# Mutating an antibody Fv against a YhbY family RNA-binding protein

The target was a YhbY family RNA-binding protein from Gammaproteobacteria.

Target sequence: MNLTEKHKKQLRKLGHSLKPVVIIAGQGLKETVIDATNEALDAHELIKIRLRAGDRDERKQILESLTEQTAATLVGQIGFTALLFRRNRKKPKIDFAKRS

Starting heavy and light chains, each numbered sequentially: VH: EVKLHQSGAELVNPGASVKISCKAPGYSNTLSGFEWVKQRPGHGLEWIGEIYLSNGSTNYNEKFKDKATFTADTSSNTAYMQLSSLTSDDSAVYYCAKGAKFYWGQGTTVTVSS VL: DIELTQSPSSMYASLGERVTITCKASQDIKGYFNWFQQKPGKSPKTLIYHADFLMDGVPSRFSGSGSGQDYSLIISSLEFEDMGIYYCLQRRRSPYTFGGGTKLELK

Predicted structure:
């Protein structure tokens, strides 16, 4: 997945007001969390997740594994929240083609 | 590019054991599993099982649960597979792979002498 | 166990031809699915992960599609270096299982 920096900036702006739709406890990545993330990405393309606990290194490892398993792109992270994006090629939701 | 490095080829007697190592330099995420795969000459690929370094958890294909044993050394980011009670049916190329993308090792040929 | 039925088991194709290889799962695997290429004497190489995401460095003539139980690997214009055996894998449920392989040979 190769998003431009311009697209990532657009996605971060769009994602600013999103509420988390997936919450991850600090005990690694259970199958149910991966499934929920995939369903949310299919439904919305851009989602916010919340990492409930863990130190900085644990959160980094969780996000790396999650994005690998879901084929998502990490487009922004602030503290305990992260924005993930994955294009739904069958039913695109977010339109990057519109430019002023 | 991520490349996994496996230990070298083994020629062993029937009934012996062998231990294969797999290192993943540059890919140290402990929440990504190490996967083990068997390929016999003229056959396809068979998943043997996996080990996660984060907590040592393992999942074995039932077909291999009495043949293979997984261990790991988290400090060196190294996974191990021991094959026991070797027979000619165990002669194969054994691969490791890591993560959901399946970054593959180069393979380890095990030959059990007749 | 989830069975993957890969088709065809072997095929001949000409340079420049569009090639399609299919893999059907015995149950919904929700895109937890990879495609691999194996050349003689070499280890498998991942081409595609999560059904349709191309690995870095894999030529853009390769693509994946599918969802649910039905998945395809497409080579838009066959090149000589694409000869080899192709395998699919499901990662939805343990034990992970591979398709039987497709041997792709030059016509």
């Amino acid at each position: 997945m190769n998003l431009t920096e311009k697209h990532k900036k657009q996605l971060r702006k769009l994602g600013h007001s999103l509420k988390p739709v997936v919450i991850i406890a600090g005990q690694g990545l259970k199958e149910t969390v991966i499934d929920a993330t995939n369903e949310a990405l299919d439904a919305h393309e851009l989602i916010k997740i919340r990492l409930r606990a863990g130190d900085r290194d644990e959160r980094k490892q969780i996000l790396e594994s999650l994005t690998e398993q879901t084929a998502a792109t990490l487009v922004g992270q602030i503290g305990f929240t992260a924005l993930l994006f994955r294009r739904n090629r069958k039913k695109p939701k977010i339109d990057f083609a519109k430019r002023s | 590019e991520v490349k996994l490095h496996q230990s070298g080829a083994e020629l062993v007697n029937p009934g012996a054991s062998v231990k294969i190592s797999c290192k993943a330099p540059g890919y140290s995420n402990t929440l990504s599993g190490f996967e083990w795969v068997k390929q016999r000459p003229g056959h396809g690929l068979e998943w043997i099982g996996e080990i996660y370094l984060s907590n040592g958890s393992t999942n074995y294909n039932e077909k291999f649960k009495d043949k293979a044993t997984f261990t790991a050394d988290t400090s060196s980011n190294t996974a191990y597979m021991q094959l026991s009670s070797l027979t000619s049916d165990d002669s194969a190329v054994y691969y490791c792979a890591k993560g959901a993308k399946f970054y593959w090792g180069q393979g380890t040929t095990v030959t059990v002498s007749s | 166990d989830i069975e993957l039925t890969q088709s065809p088991s072997s095929m001949y194709a000409s340079l420049g031809e569009r090639v399609t290889i299919t893999c059907k799962a015995s149950q919904d695997i929700k895109g937890y699915f990879n495609w691999f290429q194996q050349k003689p004497g070499k280890s498998p190489k991942t081409l595609i992960y999560h059904a349709d995401f191309l690995m870095d460095g894999v030529p853009s003539r390769f693509s994946g599609s599918g969802s649910g139980q039905d998945y395809s690997l497409i080579i838009s214009s066959l090149e000589f270096e694409d000869m080899g055996i192709y395998y699919c894998l499901q990662r939805r449920r343990s034990p992970y299982t591979f398709g039987g392989g497709t041997k792709l040979e030059l016509k």

Every complex described here was modeled, so the structures and binding outcomes are predictions rather than measurements.

## Trial 1: heavy Y27F

Heavy Y27F, in CDR-H1, reduced predicted binding. Heavy Tyr27 had hydrogen-bonded to Glu68 on a target helix, whereas phenylalanine made no lasting contact. The two differ only by a hydroxyl, so its bond to the carboxylate was probably what mattered.

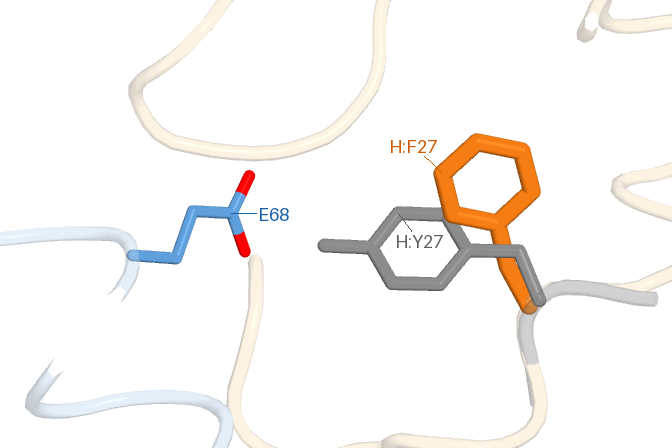
Heavy Y27F beside target Glu68, with the old side chain gray, the new one orange and the target blue. Throughout, dashed lines are the polar contacts of just the one model drawn; the text goes by what most predictions agree on, which may be fewer bonds.

## Trial 2: heavy N29K

With heavy N29K, also in CDR-H1, predicted binding was greatly reduced. Heavy Asn29 had rested against target Gln61, hydrogen-bonding to its backbone and to target Glu64. The variant could not be placed reliably. Lysine might seem a good partner for glutamate, but it presumably could not reproduce the short amide's bonding geometry.

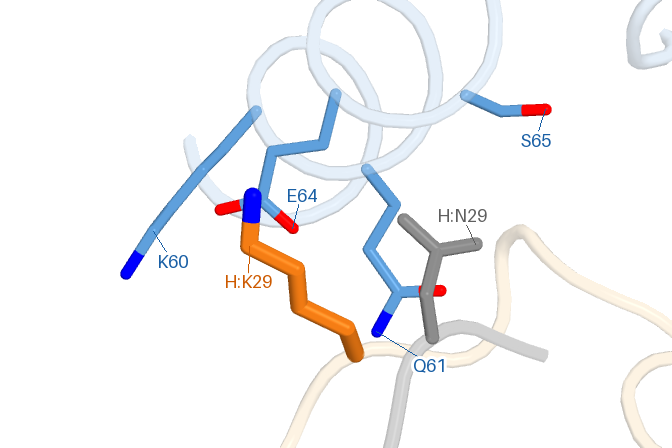
Heavy N29K overlaid on the earlier pose, near target Lys60, Gln61, Glu64 and Ser65.

## Trial 3: heavy T30S

The CDR-H1 mutation heavy T30S reduced predicted binding. Heavy Thr30 had hydrogen-bonded to target Gln61 through both backbone and side chain, and serine kept only the backbone bond. Threonine's methyl group may have held the hydroxyl in a useful orientation.

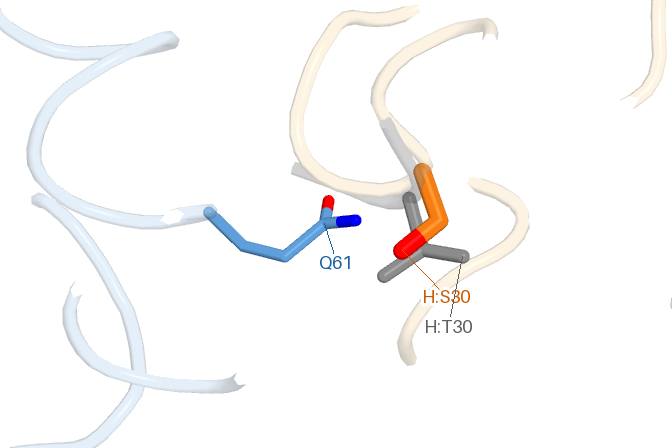
Heavy T30S beside target Gln61.

## Trial 4: heavy S28R and light F53L

Pairing heavy S28R in CDR-H1 with light F53L in CDR-L2 sharply reduced predicted binding. Heavy Ser28 had only grazed target Gln61, while light Phe53 had lain against target Ala71 and Arg86. No dependable pose emerged, and either the bulky arginine or the missing ring could have been responsible.

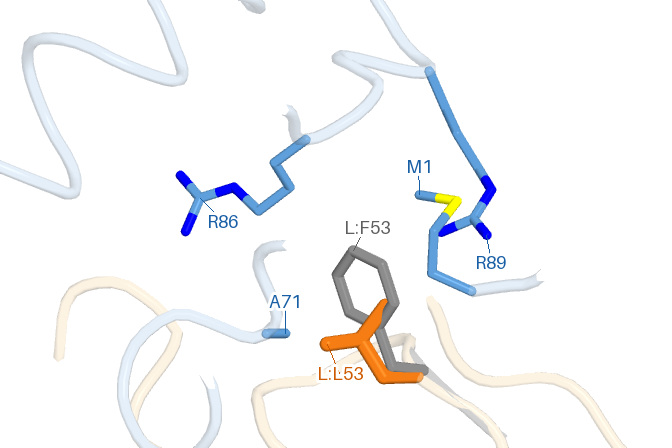
Light F53L overlaid on the earlier pose, near target Met1, Ala71, Arg86 and Arg89.

## Trial 5: heavy F102Y and light Y32F

Heavy F102Y in CDR-H3 and light Y32F in CDR-L1 together improved predicted binding, and this variant replaced the starting Fv as the best design so far. Heavy residue 102 had no stable target contact in either form. Light Phe32 gave up the tyrosine's hydrogen bonds to target Asp35 and Asn38, but stayed against Ile34 and now packed against Asn38 too.

Elsewhere, the backbone of light Lys30 gained a hydrogen bond to target Asn38, and heavy Ala100 settled against target Glu68, which lost its bond to heavy Ser32. The new contacts may have outweighed the lost ones, though neither mutation could be credited alone.

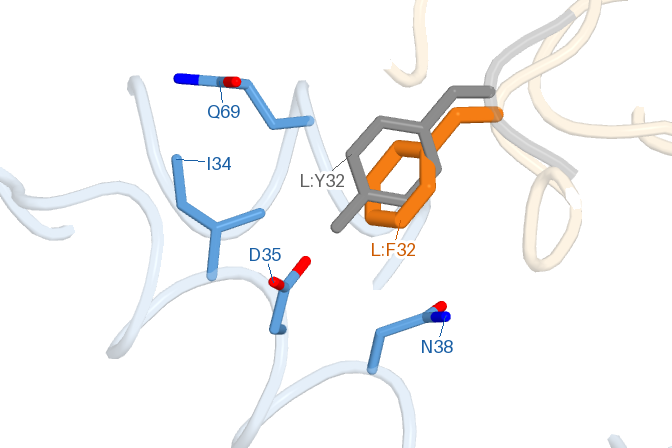
Light Y32F among target Ile34, Asp35, Asn38 and Gln69.

## Trial 6: light K30S

Light K30S, in CDR-L1, left predicted binding greatly reduced, and the model gave no trustworthy placement. Light Lys30 had bonded to target Asn38 through its backbone, which serine also has, so the contacts did not explain the loss.

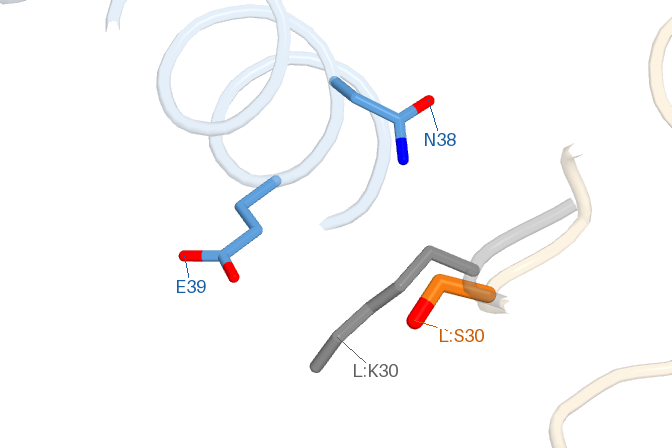
Light K30S overlaid on the earlier pose, near target Asn38 and Glu39.

## Trial 7: heavy N29S and light F32L

When heavy N29S was combined with light F32L, predicted binding was strongly reduced. The pose was too uncertain to read new contacts. Serine was perhaps too short to link target Gln61 and Glu64 as asparagine had, and leucine may have covered target Ile34 and Asn38 less well than a flat ring. The effects could not be separated.

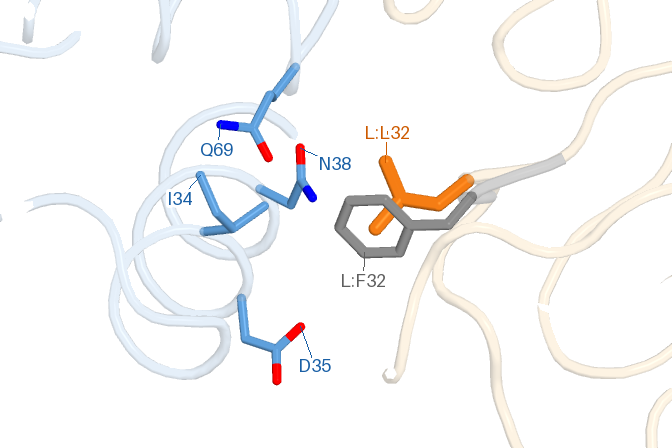
Light F32L among target Ile34, Asp35, Asn38 and Gln69.

## Trial 8: heavy N29L

Heavy N29L greatly reduced predicted binding, again without a reliable pose. Leucine is close to asparagine in size, but its side chain cannot hydrogen-bond to target Glu64 or the Gln61 backbone. Taken with the lysine and serine variants, this suggested a need for the amide itself.

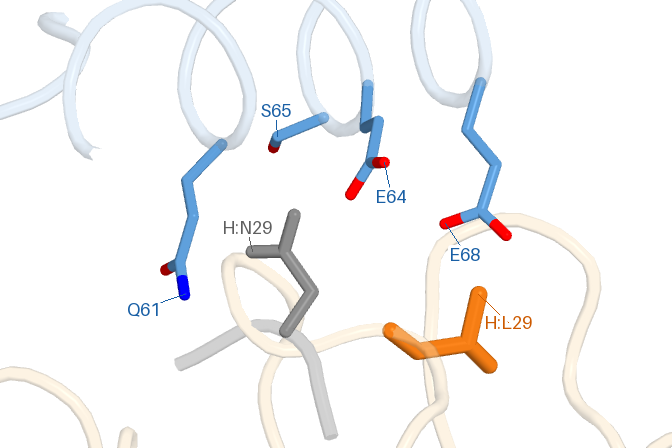
Heavy N29L overlaid on the earlier pose, near target Gln61, Glu64, Ser65 and Glu68.

## Trial 9: heavy T30R and light R92L

Heavy T30R came with light R92L in CDR-L3, and predicted binding was sharply reduced. Like serine before it, heavy Arg30 kept only the backbone bond to target Gln61. Light Leu92 lost the arginine's salt bridge to target Asp35 and found no steady replacement, as might be expected of a hydrocarbon facing an acid.

The pose shifted, and gains such as a salt bridge from light Asp28 to target Lys90 came with losses, including light Phe32's contact with target Ile34. Either mutation could have driven the decline.

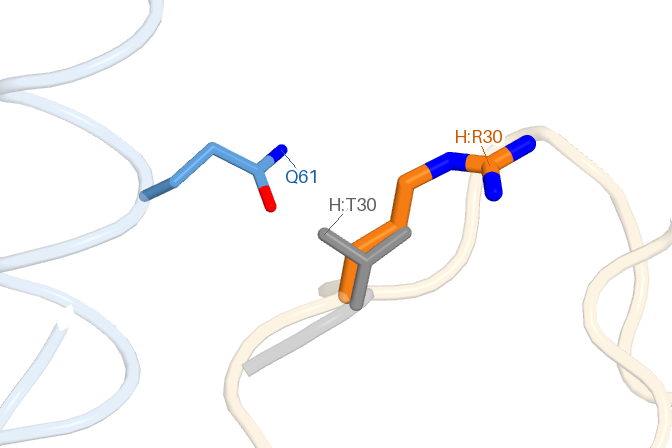
Heavy T30R beside target Gln61.

## Trial 10: light F32Y and light D52S

The reversion light F32Y, together with light D52S in CDR-L2, greatly reduced predicted binding. Light Asp52 had held Arg89, on a target loop, by a salt bridge and a backbone hydrogen bond, and serine kept neither. The Fv adopted a different pose, with light Tyr32 against target Glu58 and Gln61 instead of Ile34 and Asn38. Since tyrosine had been compatible with the original pose, the lost charge pair was the likelier cause, though it was not tested alone.

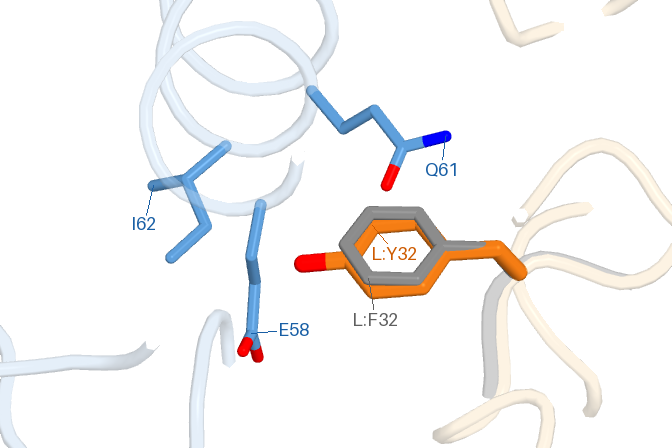
Light F32Y near target Glu58, Gln61 and Ile62, with the old binder overlaid on the new pose.

## Trial 11: light K30R

After light K30R, predicted binding was strongly reduced. Lysine's backbone bond to target Asn38 gave way to a salt bridge between arginine and target Glu58. The pose shifted, costing heavy Asn29 its bond to the target Gln61 backbone and heavy Ala100 its packing against target Glu68. The new salt bridge may have drawn the Fv out of a better arrangement.

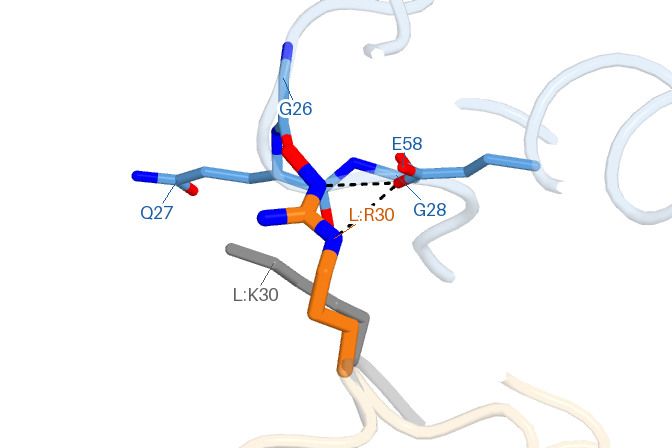
Light K30R near target Gly26, Gln27, Gly28 and Glu58, with the old binder overlaid on the new pose.

## Trial 12: heavy S32I and light F32Y

Combining heavy S32I in CDR-H1 with light F32Y reduced predicted binding. Heavy Ile32 packed against target Ser65 and Glu68, where serine no longer had a steady contact. Light Tyr32 recovered its hydrogen bonds to target Asp35 and Asn38, while light Lys30 and His50 lost theirs to Asn38. The hydroxyl may have competed for that residue, or isoleucine may have displaced heavy Ala100, which stopped packing against target Glu68.

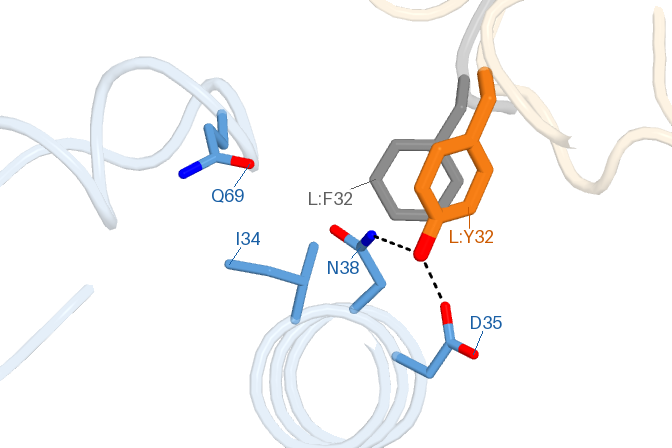
Light F32Y among target Ile34, Asp35, Asn38 and Gln69.

## Trial 13: light F53Y

Light F53Y, in CDR-L2, improved predicted binding and was carried forward. The ring stayed against target Ala71 and Arg86 and now also reached Arg89, while heavy Leu31 gained contact with target Gly28. Tyrosine plausibly suited this spot by preserving the aromatic face and offering a polar tip to arginine-rich surroundings.

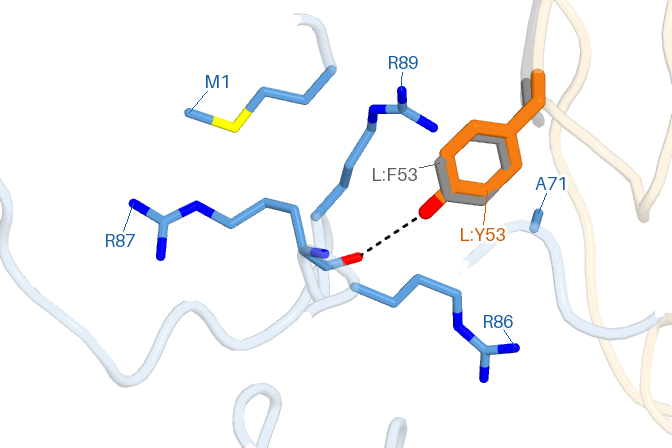
Light F53Y among target Met1, Ala71, Arg86, Arg87 and Arg89.

## Trial 14: heavy L31Y and light G31S

With heavy L31Y in CDR-H1 and light G31S in CDR-L1, predicted binding improved, and both joined the best design so far. Heavy Tyr31 kept leucine's packing against target Gln61 and Ile62 and its backbone bond to Ser65. It lost touch with target Gly28, but leaned against Glu58 and hydrogen-bonded to it. Light residue 31 made no persistent contact before or after. The contacts pointed to the tyrosine, although serine could have helped by restraining its loop.

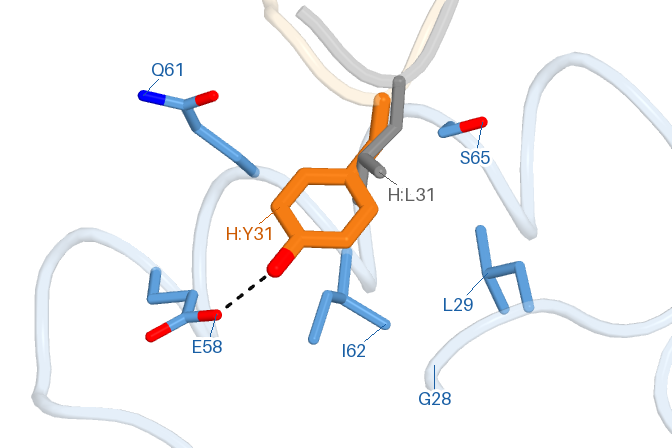
Heavy L31Y among target Gly28, Glu58, Gln61, Ile62 and Ser65.

## Trial 15: light Y49L

The framework mutation light Y49L greatly reduced predicted binding. Light Tyr49 had rested on target Ala71, and leucine made no steady contact. More distant contacts also disappeared, including light Phe32's with target Ile34 and heavy Ala100's backbone bond to target Glu68, suggesting that the ring helped seat the whole Fv.

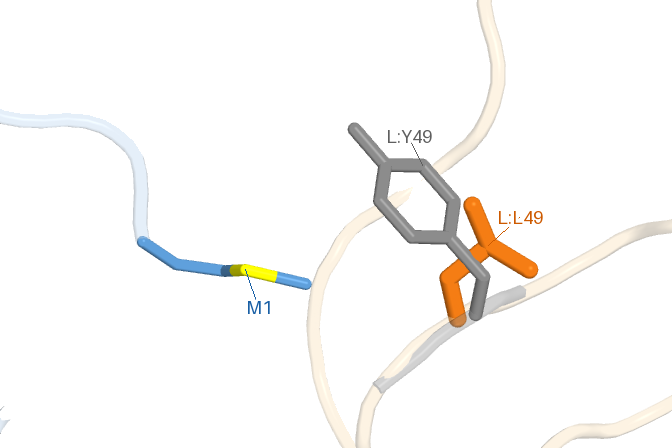
Light Y49L near target Met1, with the old binder overlaid on the new pose.

## The resulting design

The best design overall came from trial 14 and carried heavy L31Y and F102Y with light G31S, Y32F and F53Y. Its predicted binding was greatly improved over the start, and its interface was modeled with confidence.

Final sequences: VH: EVKLHQSGAELVNPGASVKISCKAPGYSNTYSGFEWVKQRPGHGLEWIGEIYLSNGSTNYNEKFKDKATFTADTSSNTAYMQLSSLTSDDSAVYYCAKGAKYYWGQGTTVTVSS VL: DIELTQSPSSMYASLGERVTITCKASQDIKSFFNWFQQKPGKSPKTLIYHADYLMDGVPSRFSGSGSGQDYSLIISSLEFEDMGIYYCLQRRRSPYTFGGGTKLELK

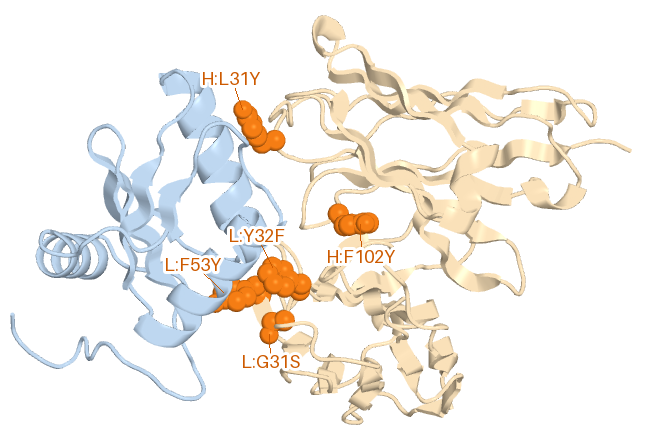
The whole final complex, with the target pale blue, the binder pale orange and side chains that differ from the start as orange spheres.

## What this target wanted from a binder

Along the target helix from Glu58 to Gln69, the predictions favored precisely placed, neutral hydrogen-bonding side chains: heavy Tyr27, Asn29 and Thr30, and probably Tyr31. Heavy Ala100 and Lys101 added packing at target Glu68 but were never varied.

On the light chain they favored aromatic rings, with Tyr49 and Tyr53 around target Ala71 and probably Phe32 against target Ile34 and Asn38. Complementary charges also appeared useful: light Asp52 faced target Arg89, and light Arg92 and Arg93 faced the acidic patch of target Glu31 and Asp35.

The predictions argued against removing those charges, replacing interface rings with leucine, or substituting heavy Asn29 or light Lys30. Even conservative swaps could be costly, and a new salt bridge did not compensate when the pose shifted and established contacts were lost.